The target is a gp18 domain-containing protein, the baseplate plug of cyanophage Pam3.

Target sequence: MQTIPLQAIPNQRFSVEIAGVDWIFTLKVANQTMFCDIERDGEVLITGIRLVANTPIIPYCYLKQGINLVFLTENDALPWYEEFTKTQSLVYWSNEDGSSANKGGD

The binder is a nanobody, numbered sequentially rather than by an antibody scheme.

Starting sequence: QVQLVESGGGLVQTGDSLRLSCAASGRSISDFNMGWFRQAPGKERELVAAISRSGKIKYYADFAKGRFTISRDNAKNMLYLRMSSLKPEDTAVYYCAARGSDDMQFPVEEIDYWGQGTQVTVSS

This is the structural model for those sequences.
Amino acid sequence: MQTIPLQAIPNQRFSVEIAGVDWIFTLKVANQTMFCDIERDGEVLITGIRLVANTPIIPYCYLKQGINLVFLTENDALPWYEEFTKTQSLVYWSNEDGSSANKGGD
Amino acid sequence: QVQLVESGGGLVQTGDSLRLSCAASGRSISDFNMGWFRQAPGKERELVAAISRSGKIKYYADFAKGRFTISRDNAKNMLYLRMSSLKPEDTAVYYCAARGSDDMQFPVEEIDYWGQGTQVTVSS
Repeated sequence: MQTIPLQAIPNQRFSVEIAGVDWIFTLKVANQTMFCDIERDGEVLITGIRLVANTPIIPYCYLKQGINLVFLTENDALPWYEEFTKTQSLVYWSNEDGSSANKGGD
Repeated sequence: QVQLVESGGGLVQTGDSLRLSCAASGRSISDFNMGWFRQAPGKERELVAAISRSGKIKYYADFAKGRFTISRDNAKNMLYLRMSSLKPEDTAVYYCAARGSDDMQFPVEEIDYWGQGTQVTVSS
């Protein structure tokens, strides 16, 4: 697993290129809850999904050619932007290597 | 200790391209996740793009997506930012940044090494 950068701000949009695959994330706050939209290589995969702790974000039906992502938190705390540079992180992994959660950028 | 020196800034017109370079010395940049920040007058320093140690992960802020490309050459100890389709809003001092943490978070307060910056000015 490898970390994707986050800002500690409530609403953000950014892209991440992972081994040539282009991902676009939009994170937002509504009613004290965080949500995201996810695009992969120009295809919208998810819109308006509630962020939850320690749970793979991408539904199984979309995994055949890609990676999955998870918000890692302590004690199953809900993802919240003030913690994104502290106790909470967004990580990804590839199905092919089966790696556990990992802080390294390689 | 690591020293970072940016170059390639200058005055250009809207729609032009520039390539910024960051030369590192002291240690190999292969030990670091690297990033570019920018700071316009009266604004806070903001992350523009970041690249992992291996180069497998590249991050772009929304305003940079599709216009800017970050790359690294560990053998030459260089970090690059190619900027195209430049707009007056891109006018800022651009800083090279290195962080030796295991993750790709780039909080300004936790950056290990900063360059001195290079000015980019885009006229209308």

The site covers the target's N-terminal loop around P5, the strand from R13 to E17, and a short helix bearing F84 and T85. Binder CDR2 and neighbouring framework pair with the strand, while CDR3 reaches the loop and helix. Mutations are always the binder's, and the residues they touch are the target's. All structures and binding outcomes here are computed, not measured.

Problem: Y59 in CDR2 rests on P5 and F14, and P107 in CDR3 on T85. Does Y59W+P107F make the binder less sticky?

Solution: No, it is predicted to be stickier, and both mutations carry forward. W59 keeps tyrosine's packing and adds a hydrogen bond to the P5 backbone, while F107 still meets T85. The new bond plausibly helps, but either mutation could be responsible.

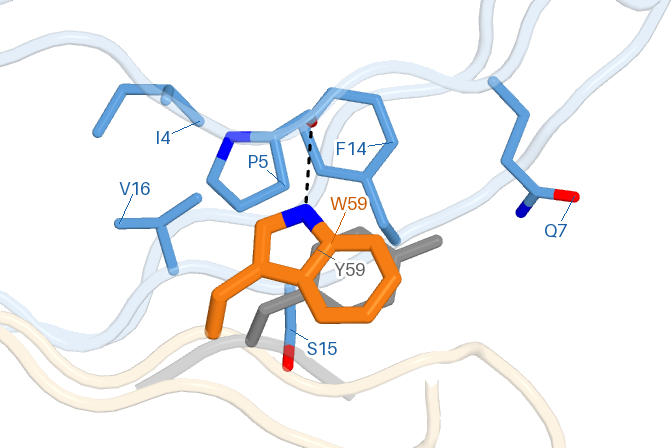
Y59W near P5 and F14, with the old side chain gray, the new one orange and target residues blue. In every panel, a dashed line is a polar contact in that particular model; the discussion ignores those that don't recur across predictions.

Problem: W59 holds P5 and F14, and M104 in CDR3 lies against Q2 and P5. Is W59M+M104I a gain-of-binding variant?

Solution: No, predicted binding falls far below the best design so far, with no reliable placement on the target. Methionine lacks the indole ring and its hydrogen-bond donor, though M104I may also contribute.

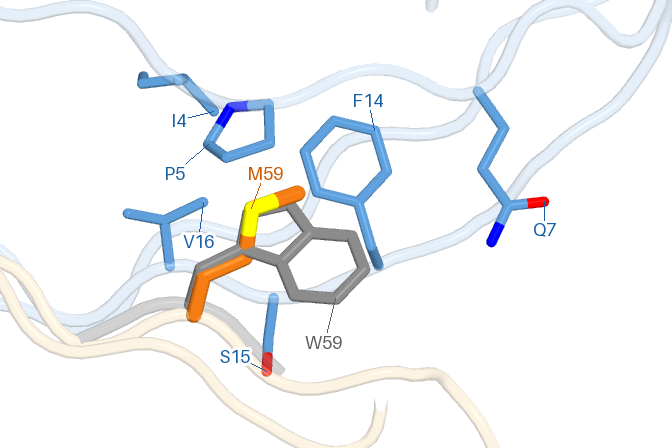
W59M near P5 and F14.

Problem: Like W59, Q105 in CDR3 touches P5, and it also bonds to the L6 backbone. Would we regret ordering W59Y+Q105A?

Solution: Probably; predicted binding is much worse and the docking is uncertain. Giving up two backbone hydrogen bonds at once may be too costly.

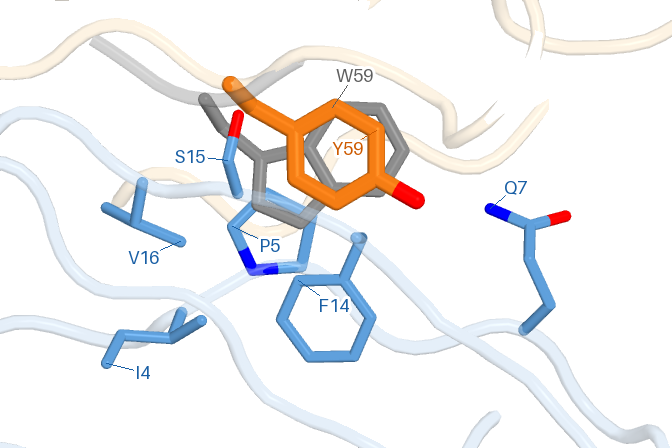
W59Y near P5 and F14.

Problem: What happens if W59S alone replaces the ring against P5 and F14?

Solution: Predicted binding weakens sharply, and no dependable complex emerges. Serine is probably too short to fill the space or reach the P5 backbone.

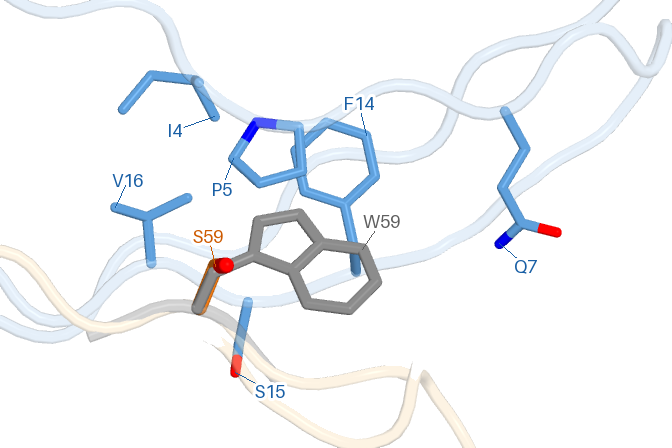
W59S near P5 and F14, overlaid on the earlier pose.

Problem: I57 in CDR2 contacts Q2 and Y92, and F107 contacts T85. Does I57Y+F107Y reduce stickiness?

Solution: Yes, greatly, in the prediction, and the binder has no convincing position. A rigid ring at 57 or a hydroxyl at 107 may fit poorly; the pair cannot tell us which.

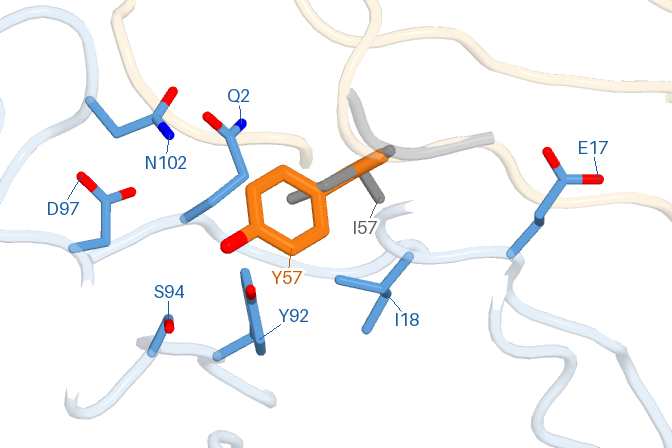
I57Y near Q2, I18 and Y92, overlaid on the earlier pose.

Problem: Q105 touches P5 and bonds to the L6 backbone. Does Q105A alone gain binding?

Solution: No, it loses predicted binding. Alanine makes no lasting contact, so glutamine's reach and amide likely matter here. The loss is smaller than with W59Y added, suggesting that tryptophan outperforms tyrosine at 59.

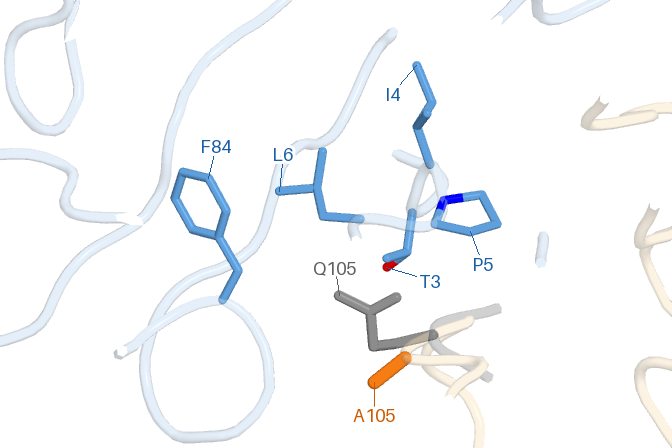
Q105A near P5, L6 and F84.

Problem: R53 in CDR2 has no stable contact, while W59 engages P5 and F14. Is R53K+W59L an order to regret?

Solution: Probably; computed binding is far worse, without a trustworthy pose. R53K is conservative, so suspicion falls on leucine, which is hydrophobic but neither flat nor a donor.

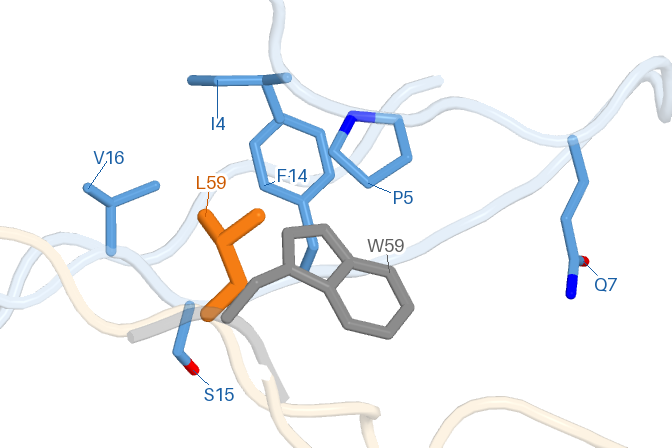
W59L near P5 and F14.

Problem: D103 in CDR3 packs and hydrogen-bonds with T3, and Q105 meets P5 and L6. What happens with D103T+Q105A?

Solution: Predicted binding gets much weaker. T103 only grazes T3, and A105 now lies against T3 instead. Since Q105A alone costs less, losing the aspartate's bond probably adds to the damage.

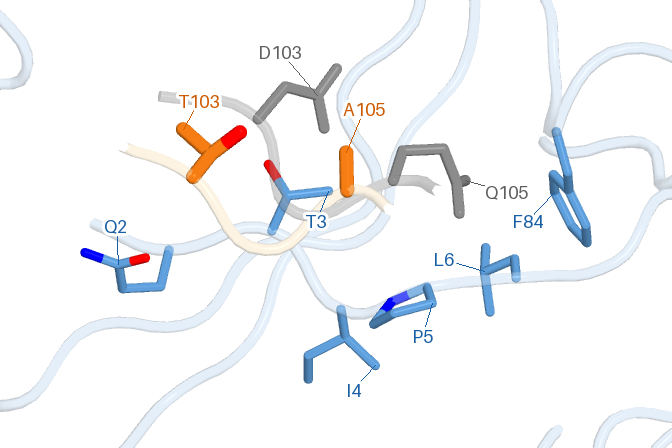
D103T+Q105A near T3, P5 and L6.

Problem: A50 in CDR2 brushes P5, and Q105 contacts P5 and L6. Is the binder less sticky with A50F+Q105E?

Solution: Yes, far less by prediction, and its placement is unresolved. Phenylalanine may crowd P5, and glutamate cannot donate a hydrogen bond as glutamine does.

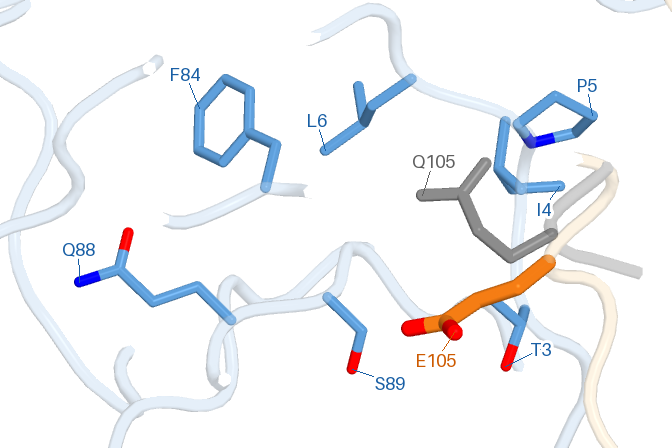
Q105E near P5, L6 and F84, overlaid on the earlier pose.

Problem: E110 in CDR3 makes no consistent contact. Should E110K count as a gain of binding?

Solution: Yes, it gains predicted binding and joins the best design so far. K110 bonds to the T85 backbone, and binder F107 gains L6 and Q7, though Q105 loses its bond to L6. A hydrogen-bond donor at 110 seems to settle CDR3 against the helix.

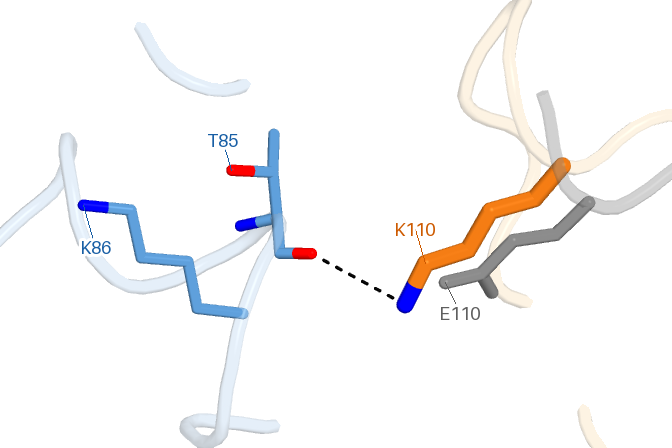
E110K near T85 and K86.

Problem: W59 covers P5 and F14 and bonds to the P5 backbone. Would we regret W59R?

Solution: Probably; modelled binding is far worse. Arginine keeps both packing partners but not the bond. Binder Q105 gains a bond to the F84 backbone, and D103 loses its packing with T3. Contact alone seems insufficient without the indole's shape and well-placed donor.

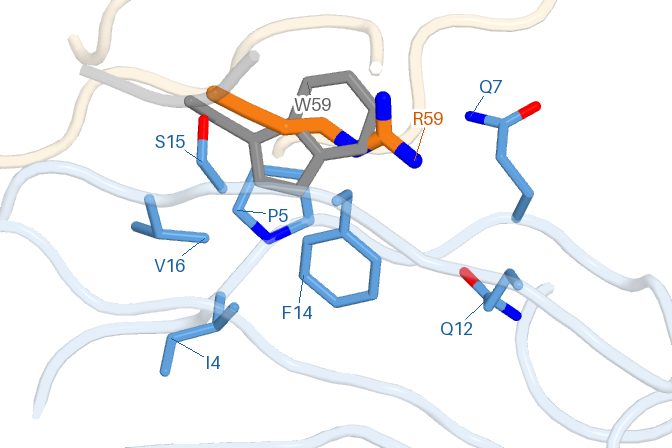
W59R near P5 and F14.

Problem: S52 in CDR2 bonds to the target's terminal D106, and F107 spans L6, Q7, F84 and T85. What does S52L+F107L do to binding?

Solution: It is predicted to get much weaker. The binder shifts, L52 scarcely reaches Q2, and L107 keeps only T85. Binder K65 gains I24, but D103's packing with T3 and K110's bond to T85 disappear. Leucine may be too small at 107 or too bulky at 52.

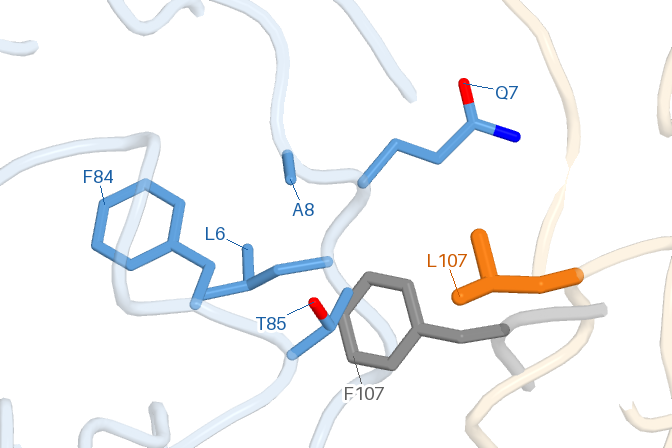
F107L near L6, Q7, F84 and T85.

Problem: K110 bonds to the T85 backbone. Does K110Y make the binder less sticky?

Solution: No, it is predicted to be about equally sticky, so lysine stays. Tyrosine makes the same bond, suggesting that a long donor matters more than positive charge.

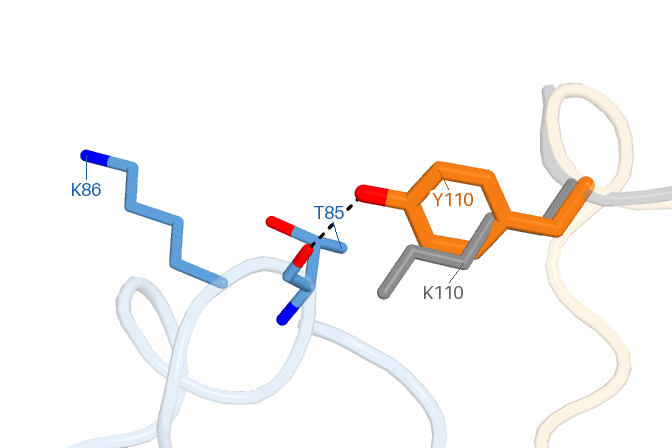
K110Y near T85 and K86.

Problem: F107 lies across L6, Q7, F84 and T85. Is F107N a gain-of-binding variant?

Solution: No, predicted binding drops. Asparagine retains only T85, and a new bond from binder Q105 to the F84 backbone does not compensate. Bridging loop and helix apparently takes a broad nonpolar ring.

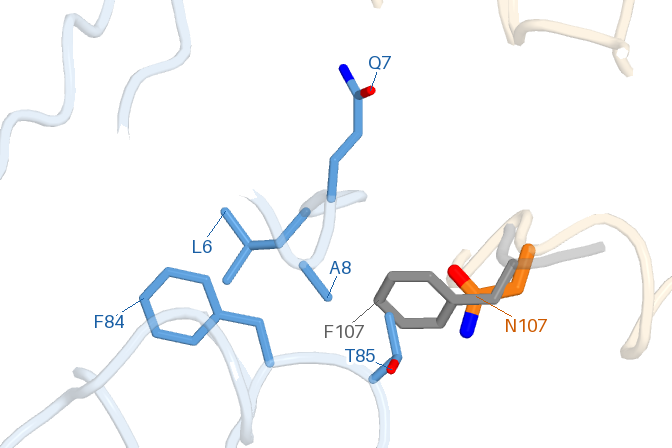
F107N near L6, Q7, F84 and T85.

Problem: W59 both packs and bonds with P5, and touches F14. Is W59V a regrettable order?

Solution: Probably; expected binding is far worse, with no credible docking. Short, branched valine presumably replaces neither the ring's surface nor its bond.

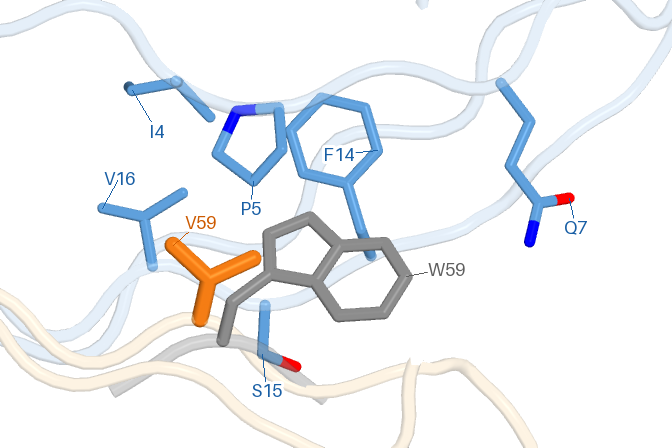
W59V near P5 and F14.

Problem: K58 in CDR2 pairs backbones with E17 and packs against it, while D102 in CDR3 skims Q2. What happens with K58L+D102Y?

Solution: Predicted binding weakens greatly. L58 keeps only the backbone bond, Y102 meets the target's G105, and binder L47 gains P5. Binder K56 loses its bond to A19, and F107 loses L6 and Q7. Lysine may suit acidic E17 better, or tyrosine may disturb CDR3.

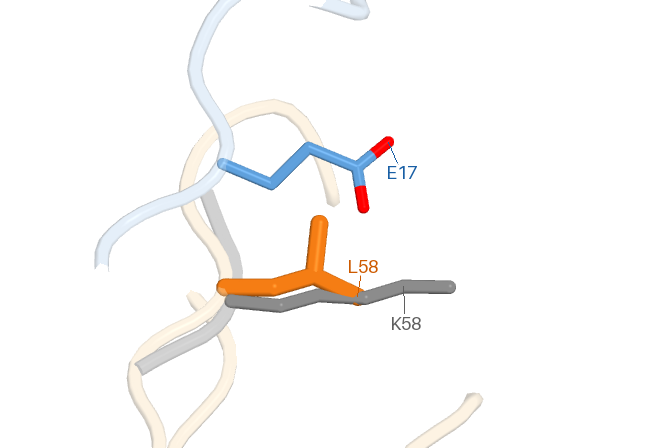
K58L beside E17.

Problem: I57 touches Q2 and Y92. Does I57M cost stickiness?

Solution: No, the binder is predicted to be stickier, and the mutation carries forward. M57 keeps both partners and adds I4, P5 and V16, while binder M104 gains T3. Its flexible, unbranched chain probably reaches further into this hydrophobic patch.

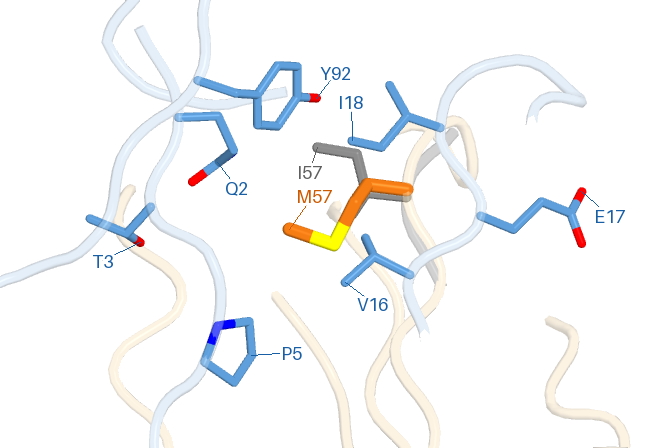
I57M near Q2, P5, V16 and Y92.

Problem: S52 now has no persistent contact. Does S52D gain binding?

Solution: No, the prediction is neutral, so serine stays. Aspartate finds no steady partner either, and a new backbone hydrogen bond between binder D102 and Q2 brings no evident benefit.

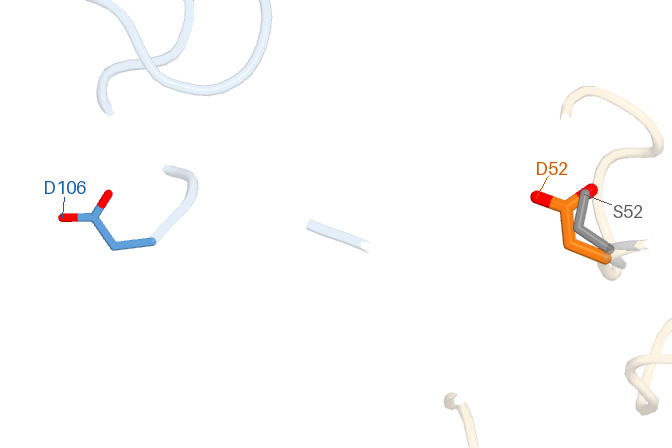
S52D near the target's D106.

Problem: D103 lightly touches Q2 and T3, and M104 lies on T3 and P5. Would we regret D103Y+M104N?

Solution: Probably; predicted binding is far worse. Both new residues merely brush T3, and the binder shifts, losing D62's backbone bond to R13 and K110's to T85. Lost nonpolar packing at 104 or added bulk at 103 could be the cause.

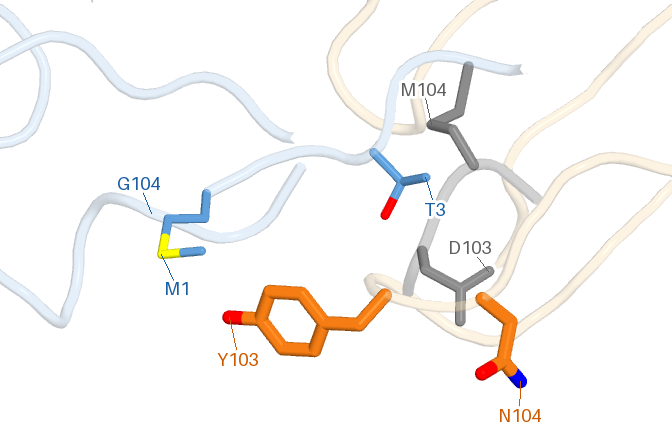
D103Y+M104N near M1 and T3, with the old binder overlaid on the new pose.

The best design overall carries I57M+Y59W+P107F+E110K. It is predicted to bind far better than the start, with a confidently modelled interface.

Final sequence: QVQLVESGGGLVQTGDSLRLSCAASGRSISDFNMGWFRQAPGKERELVAAISRSGKMKWYADFAKGRFTISRDNAKNMLYLRMSSLKPEDTAVYYCAARGSDDMQFFVEKIDYWGQGTQVTVSS

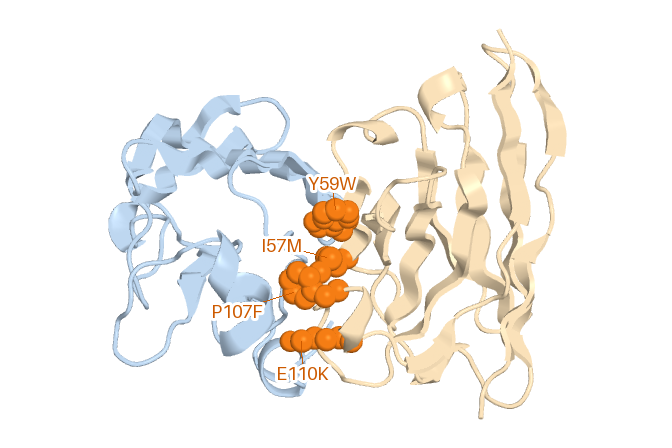
The final complex, with the target pale blue, the binder pale orange and the changed side chains as orange spheres.

The predictions favor a binder that pairs with the target's strand and grips the loop around P5. Binder K56, K58, Y60 and D62 make backbone bonds to A19, E17, S15 and R13, supported by salt bridges from D62 to R13 and K65 to D22. Position 59 wants tryptophan against P5 and F14, and 57 a flexible hydrophobe such as methionine. In CDR3, the predictions favor phenylalanine at 107 to bridge loop and helix, a donor such as lysine or tyrosine at 110 for the T85 backbone, and retaining M104 over T3 and P5.

They argue against replacing W59 or putting a small polar residue at 107. Trimming Q105 to alanine also looks unwise, although that was tested only while it bonded to L6. Added bulk at 50, 52, 102 or 103 deserves caution, but it appears only in paired mutations, so its own cost remains uncertain.